# Side-chain replacements in an antibody Fv designed against a YlxR family protein

The target was a YlxR family protein from Tepidiforma.

Target sequence (residues cited without a prefix): MRLVRAPDGHVRIDPTGRAAGRGAYLHPYRECWEKALRGGTIKHALKVTPAVDDLEALRAFGLALPAKEGDCV

Starting Fv (heavy chain H: and light chain L:, each numbered sequentially): VH: EVQLQQSGAELVKPGASVKLSCTASGFTITNTFMHWVKQRPEQGLEWIGRIFPSVGDTRYDPKFQGKATITADTSSNSAYLQVSSLTSEDTAVYYCARNNTSIGVASYWGQGTSVTVSS VL: DIQMTQTTSSLSASLGDRVTISCRASQDVSTYLNWYQQKPDGTVKLLIYYASKLQSGVPSRFSGSGSGTDYSLTISNLEQEDVATYFCQQNYGEPLTFGGGTKLEIK

Predicted complex (target, then binder):
Amino acid sequence: MRLVRAPDGHVRIDPTGRAAGRGAYLHPYRECWEKALRGGTIKHALKVTPAVDDLEALRAFGLALPAKEGDCV
Amino acid sequence: EVQLQQSGAELVKPGASVKLSCTASGFTITNTFMHWVKQRPEQGLEWIGRIFPSVGDTRYDPKFQGKATITADTSSNSAYLQVSSLTSEDTAVYYCARNNTSIGVASYWGQGTSVTVSS
Amino acid sequence: DIQMTQTTSSLSASLGDRVTISCRASQDVSTYLNWYQQKPDGTVKLLIYYASKLQSGVPSRFSGSGSGTDYSLTISNLEQEDVATYFCQQNYGEPLTFGGGTKLEIK
């Protein structure tokens, strides 16, 4: 799943991969999303501290993803 | 108070399509998963799929791929289910449900919409 | 797909009884297992999530237990309002799947 820092500075989920902005890829599994949200992975990859509302949307999305068997990176 | 209000019962002919609606009040659907679930008479519950409206991300049970289409409209705070090429197998009650964003589980359910496919 | 099996399709019990409804998953679902109640009028409510956590507003006479592939819902001190069909549901993986349901009647 691609995440993007849009031109307005917001971090969004980009399922088509076509949104404008700096992108990074995150495995679409619950544990991988939880790990990325706790660490600095998103901040480092996108060169931005995500807004609080963007983080809340990312958490809500991640909690409903399938559980992961195996490696996140 | 969170409520999901579903559209009314449908009586439709084989081969047609139907579009069911689910309108939320007491919360916005924008950043939450909305699910659709089918229940045939005297049978159990089947998950059709889900949508995350702000992203437009959808996922379907493969059994419903090409049969069901899930959409959402954040401006009307509504999710929709379209079922195409209707047959008697599509006669069912259809539920919408919304995740509780704190636990990631469908916690809020609509009242169900009865769809009857008859010749 | 993860199959959820409730081998008991119906059961009958008396007011005040303690009943246990079983659910088996075709693979380990790591406590990503939920219980739903469907009343005769079609109303669906979440009772238990994550195998054992009680949903807000649900009476404490409902409890869930289990791990791995084997899970159960226990209803203590049965009341008339507990007449319903009970479904287990896994959210470990997609597609999300339900057990076939266990219909509870009061005799």
């Amino acid at each position: 799943m691609r995440l993007v820092r849009a031109p307005d500075g917001h971090v969004r989920i980009d399922p088509t991969g076509r949104a404008a902005g700096r992108g990074a890829y995150l495995h679409p599994y619950r544990e991988c999303w939880e790990k990325a949200l706790r660490g600095g992975t998103i901040k480092h990859a996108l060169k931005v501290t995500p807004a609080v509302d963007d983080l809340e949307a990312l958490r809500a999305f991640g909690l409903a993803l399938p559980a992961k068997e195996g490696d996140c990176v | 108070e969170v409520q999901l209000q579903q559209s009314g019962a449908e009586l439709v002919k084989p081969g047609a399509s139907v579009k069911l609606s689910c309108t939320a009040s007491g919360f916005t659907i924008t950043n939450t998963f909305m699910h659709w679930v089918k229940q045939r008479p005297e049978q159990g519950l089947e998950w059709i799929g889900r949508i995350f409206p702000s992203v437009g991300d959808t996922r379907y049970d493969p059994k419903f791929q090409g049969k069901a289409t899930i959409t959402a409209d954040t401006s009307s705070n509504s999710a929709y289910l379209q079922v195409s090429s209707l047959t008697s197998e599509d006669t069912a009650v259809y539920y919408c449900a919304r995740n509780n964003t704190s636990i990631g589980v469908a916690s809020y359910w609509g009242q169900g919409t009865s769809v009857t496919v008859s010749s | 797909d993860i199959q959820m099996t409730q081998t008991t399709s119906s059961l009958s019990a008396s007011l005040g009884d303690r009943v246990t409804i079983s659910c088996r998953a075709s693979q380990d679902v790591s406590t990503y297992l939920n219980w739903y109640q469907q009343k005769p009028d079609g109303t669906v409510k979440l009772l238990i999530y994550y195998a054992s956590k009680l949903q807000s507003g649900v009476p404490s006479r409902f409890s869930g237990s289990g791990s791995g592939t084997d899970y159960s819902l226990t209803i203590s001190n049965l009341e008339q309002e507990d007449v319903a069909t009970y479904f287990c549901q896994q959210n470990y993986g997609e597609p999300l799947t339900f057990g076939g349901g266990t219909k509870l009647e009061i005799k």

All structures and effects on binding were computed, and none was measured.

## 1. L:G93V

L:G93, in CDR-L3, made only marginal contact with target residue P66. Its replacement by valine was predicted to be neutral, and the starting Fv remained the template, the best design so far and the basis for the next mutant. The valine likewise only grazed P66, so its added bulk probably contributed little packing.

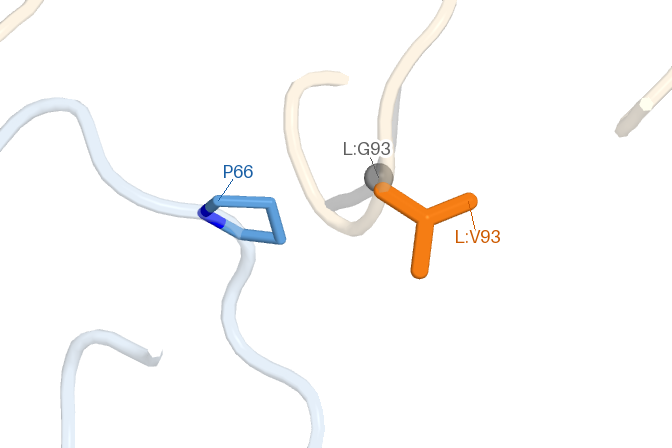
L:G93V beside target P66, with the old side chain in gray, the new one in orange and the target in blue. Only one of the repeated predictions is pictured each time, with dashes for its possible hydrogen bonds; the discussion ignores those that don't recur across predictions.

## 2. H:F52L/H:G104T

H:F52 in CDR-H2 rested against the target's helical residues A60 and F61, while H:G104 in CDR-H3 brushed L63. The double replacement was computed to be unfavorable and was not kept. The mutant could not be placed reliably on the target, leaving its contacts unknown. Loss of the aromatic ring, crowding by the threonine, or both may have been responsible.

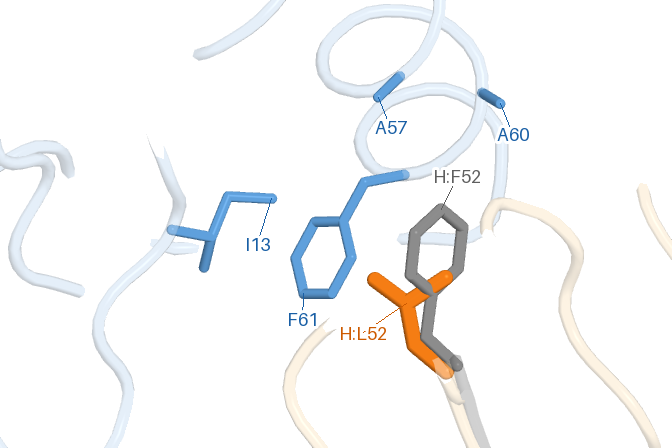
H:F52L with target I13, A57, A60 and F61, the mutant superimposed on the template's pose.

## 3. H:F52I

This mutant changed only H:F52, exchanging the ring that lay against A60 and F61 for isoleucine. Predicted affinity decreased, and the template was retained. No dependable binding geometry emerged. Hydrophobicity alone thus seemed insufficient here, perhaps because a branched aliphatic group could not cover the helix as a flat ring did.

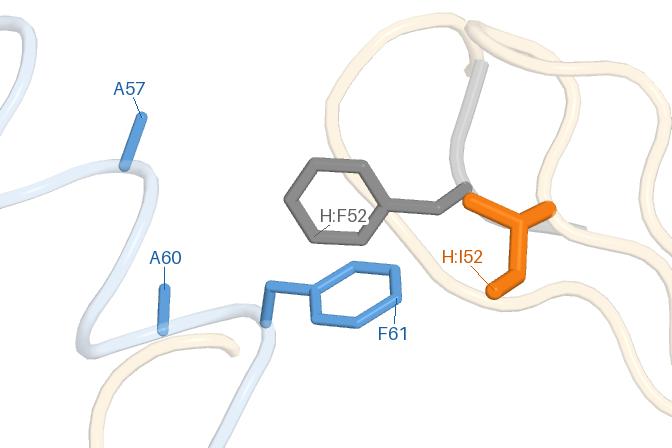
H:F52I with target A57, A60 and F61.

## 4. H:D57F

H:D57 in CDR-H2, which lay against F61, was replaced by phenylalanine. The replacement was predicted to be beneficial, and this mutant became the template. The new ring kept the contact with F61 and also reached M1 and P15. Elsewhere, H:R50 gained packing against A64 and a hydrogen bond to its backbone. A large nonpolar side chain probably suited this hydrophobic patch better than a carboxylate, which is costly to remove from water.

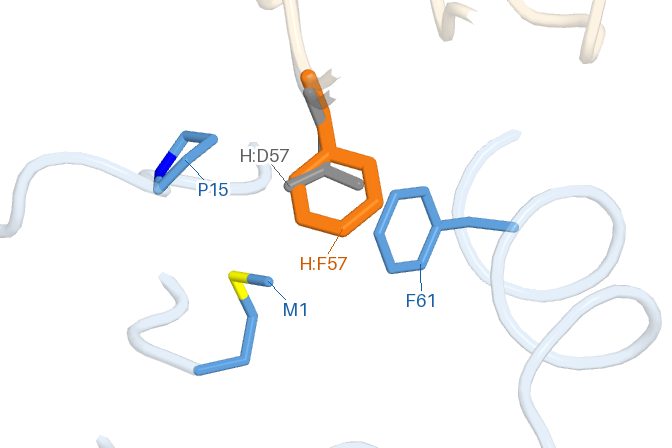
H:D57F with target M1, P15 and F61.

## 5. H:F52M/H:N99V

Methionine replaced H:F52, the partner of A60 and F61, and valine replaced H:N99, a CDR-H3 residue in slight contact with A64. The pair was predicted to be strongly deleterious and was discarded. The modelled complex was too uncertain for contacts to be assigned. The result was consistent with a preference for a ring at H:52, although the share due to H:N99V could not be separated.

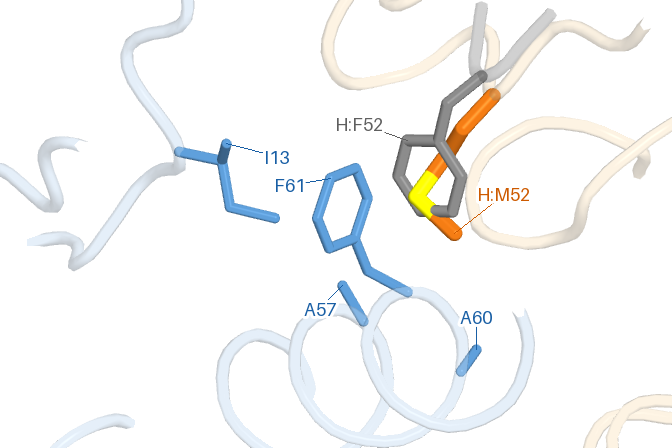
H:F52M with target I13, A57, A60 and F61.

## 6. L:Y32A

In the template, L:Y32 of CDR-L1 packed against R30 and A67 and formed a hydrogen bond with E31. Truncation to alanine was computed to be unfavorable, so the tyrosine stayed. The alanine kept only a glancing contact with A67, and H:R50 lost its packing against A64. L:Y50 came to rest against R30 and L:Y92 gained a main-chain hydrogen bond with K68, but these apparently did not make up for the losses.

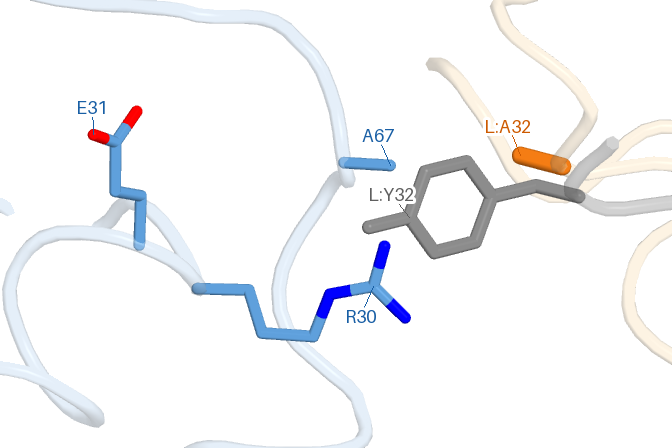
L:Y32A with target R30, E31 and A67.

## 7. H:G104A

A methyl group was added at H:G104, which lay just within reach of L63 and A64. Predicted affinity decreased, and glycine was retained. The alanine packed against both target residues, so the contacts alone did not explain the result. The methyl group may have been a tight fit against the helix, or CDR-H3 may have needed a backbone conformation most accessible to glycine.

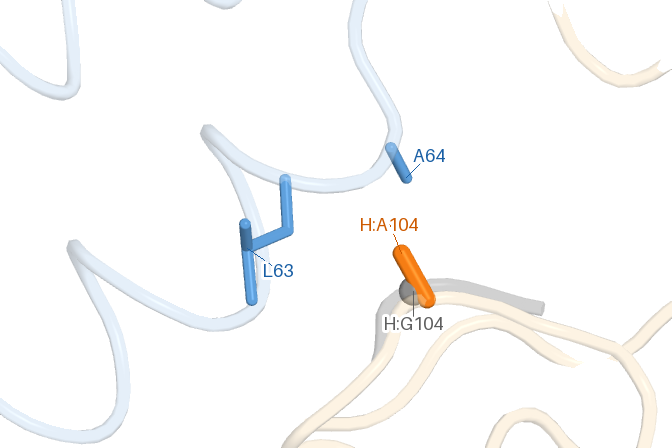
H:G104A with target L63 and A64.

## 8. H:V55A

H:V55 in CDR-H2, which sat against I13 and P15, was shortened to alanine. This was computed to be favorable, and the replacement entered the template. Alanine touched the same residues, so the contacts offered no clear explanation. The smaller side chain possibly let the loop settle more comfortably beside H:F57, which also contacted P15.

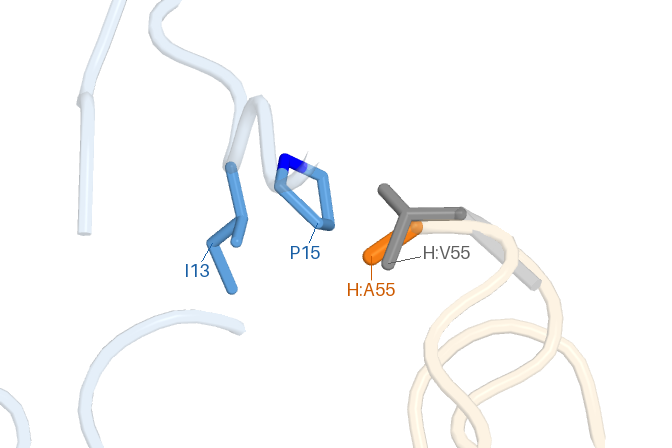
H:V55A with target I13 and P15.

## 9. H:R50V

Valine replaced H:R50, the CDR-H2 residue that donated a hydrogen bond to the backbone of A64. The change was predicted to be deleterious and was not carried forward. Valine made no persistent contact with the target. The likely cause was that a short nonpolar side chain had neither the reach nor the donor groups of arginine.

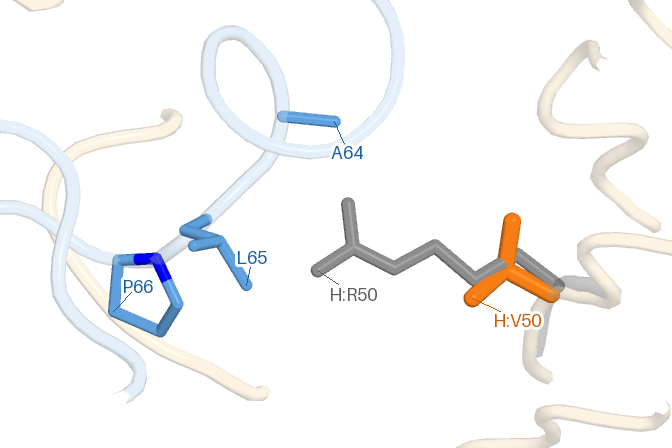
H:R50V with target A64, L65 and P66.

## 10. H:F33Y

This replacement added a hydroxyl group to H:F33, the CDR-H1 ring lying against F61 and A64. It was computed to be unfavorable, leaving the template unchanged. Tyrosine preserved both contacts and added a hydrogen bond to the backbone of F61, so no lost interaction accounted for the outcome. The new bond may not have repaid the cost of burying a polar group in nonpolar surroundings.

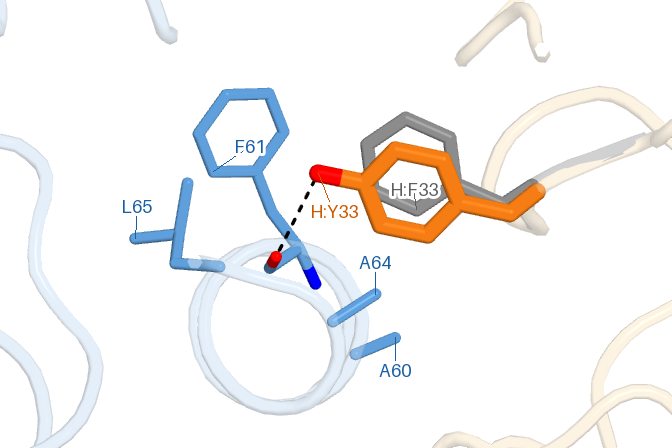
H:F33Y with target A60, F61, A64 and L65.

## 11. L:Y32E

L:Y32, which leaned on R30 and A67, was replaced by glutamate. Predicted affinity decreased, and the mutant was set aside. Glutamate formed a salt bridge with R30, but the ring's packing disappeared, as did that of L:E94 against P66. Ion pairs at a protein surface often yield little net energy, and this one probably did not offset the lost packing.

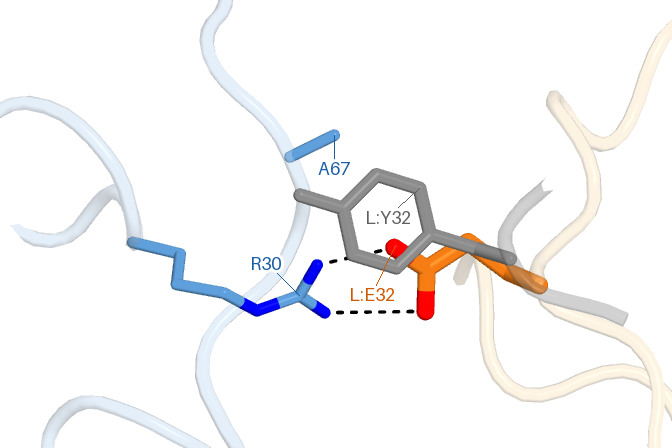
L:Y32E with target R30 and A67.

## 12. H:T101V/H:S102E/H:I103T

Three consecutive CDR-H3 residues were replaced: H:T101, which packed against A60, and H:S102 and H:I103, which only skimmed L63. The combination was predicted to be beneficial and became the template. The contacts were essentially unchanged, with H:V101 against A60 and the other two at the edge of L63, and so did not explain the gain. Valine, similar in shape to threonine but nonpolar, may have better matched the methyl group of A60, and glutamate may have complemented the charge of R59. No single replacement could be credited.

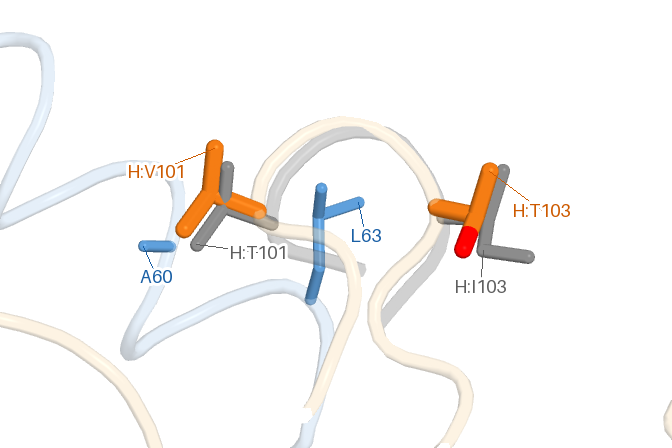
H:T101V and H:I103T with target A60 and L63.

## 13. L:Y32S/L:P95S

Serine replaced both L:Y32, which contacted R30 and A67, and L:P95, a CDR-L3 residue with no stable target contact. Predicted affinity increased, and both replacements joined the template. L:S32 formed a hydrogen bond with R30, while L:S95 still did not engage the target. A small neutral hydroxyl group may have suited R30 better than alanine or glutamate had. Alternatively, removing the proline may have relaxed CDR-L3, as neither replacement was examined alone.

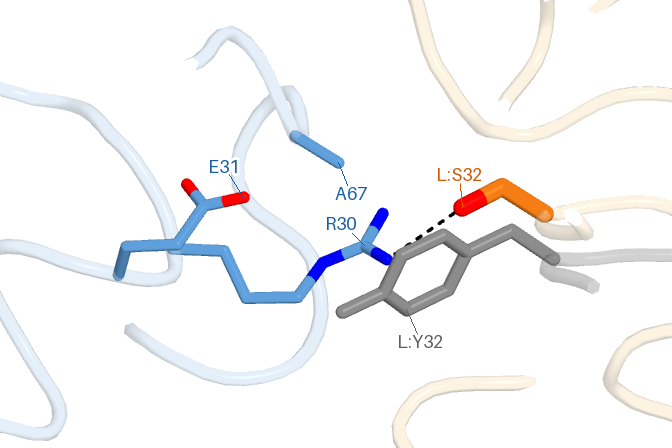
L:Y32S with target R30, E31 and A67.

## 14. H:T32H/H:F57L

H:T32 in CDR-H1 had no lasting contact with the target, whereas H:F57 spanned M1, P15 and F61. Their replacement by histidine and leucine was computed to be unfavorable and was not adopted. The histidine also stayed out of the interface, and leucine kept P15 and F61 but lost M1. Reduced coverage of the hydrophobic patch was a plausible cause, although an indirect effect of H:T32H could not be excluded.

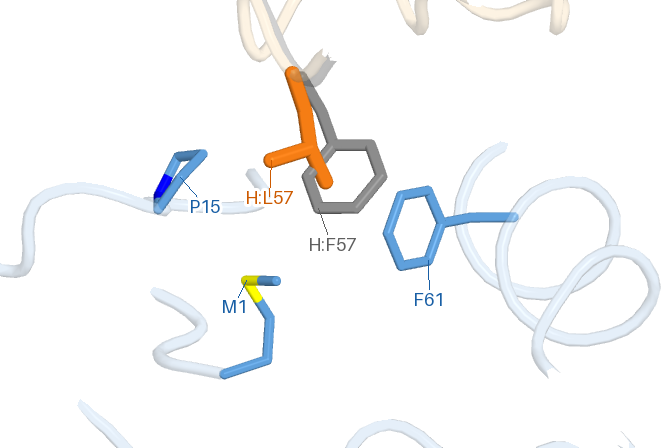
H:F57L with target M1, P15 and F61.

## 15. H:G104W/L:Y92M

Tryptophan replaced H:G104, which lightly touched L63 and A64. Methionine replaced L:Y92 of CDR-L3, which packed against A67 and K68 and shared a main-chain hydrogen bond with A67. Predicted affinity decreased sharply, and the template was kept. No reliable arrangement of the complex was obtained. Since even alanine had been unfavorable at H:104, tryptophan was probably poorly accommodated, and loss of the tyrosine ring may have added to the effect.

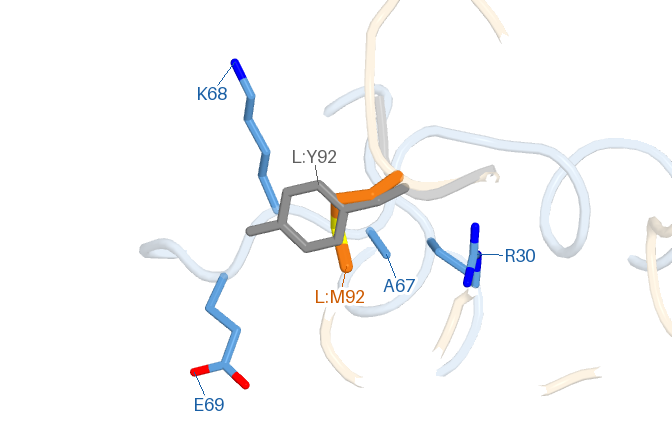
L:Y92M with target R30, A67, K68 and E69, the mutant superimposed on the template's pose.

## Final design and preferences of the target

The best design was mutant 13, which carried H:V55A/H:D57F/H:T101V/H:S102E/H:I103T/L:Y32S/L:P95S. Its predicted binding was far more favorable than that of the starting Fv, and its interface was modelled with confidence.

Final sequence: VH: EVQLQQSGAELVKPGASVKLSCTASGFTITNTFMHWVKQRPEQGLEWIGRIFPSAGFTRYDPKFQGKATITADTSSNSAYLQVSSLTSEDTAVYYCARNNVETGVASYWGQGTSVTVSS VL: DIQMTQTTSSLSASLGDRVTISCRASQDVSTSLNWYQQKPDGTVKLLIYYASKLQSGVPSRFSGSGSGTDYSLTISNLEQEDVATYFCQQNYGESLTFGGGTKLEIK

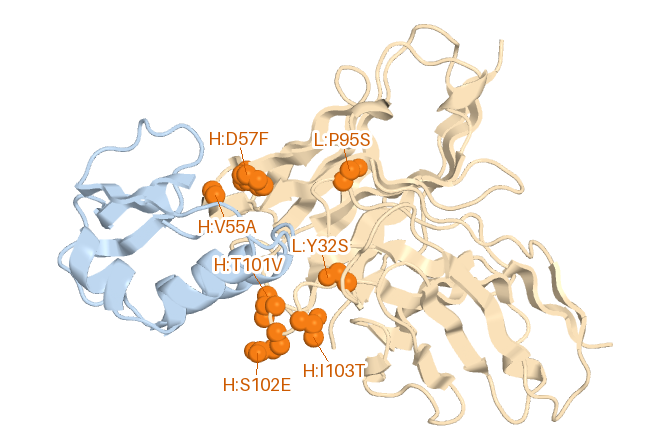
The final complex, with the target in pale blue, the Fv in pale orange and side chains that differ from the start as orange spheres.

The predictions favored an aromatic, nonpolar core against the target helix bearing A57, A60, F61 and A64. Phenylalanines at H:33 and H:52 covered this face, flanked by H:N31 on A57 and H:V101 on A60. A third phenylalanine at H:57 extended the core to M1 and P15, with a small alanine preferred at H:55 against I13 and P15.

Around this core, the favored design used a long hydrogen-bond donor, H:R50, to reach the backbone of A64. In the final model H:E102 formed a salt bridge with R59, and R30 was hydrogen-bonded by L:S32 and the backbone of L:N91, although the glutamate and serine were favored only as parts of combined replacements. L:Y92 and L:E94 held the target loop from P66 to K68.

The predictions argued against aliphatic residues at H:52, an added hydroxyl at H:33, valine at H:50, enlarging the glycine at H:104, and alanine or glutamate at L:32. They favored covering the hydrophobic patch with well-fitted nonpolar side chains, whereas an extra hydrogen bond, salt bridge or packing contact did not by itself ensure higher predicted affinity.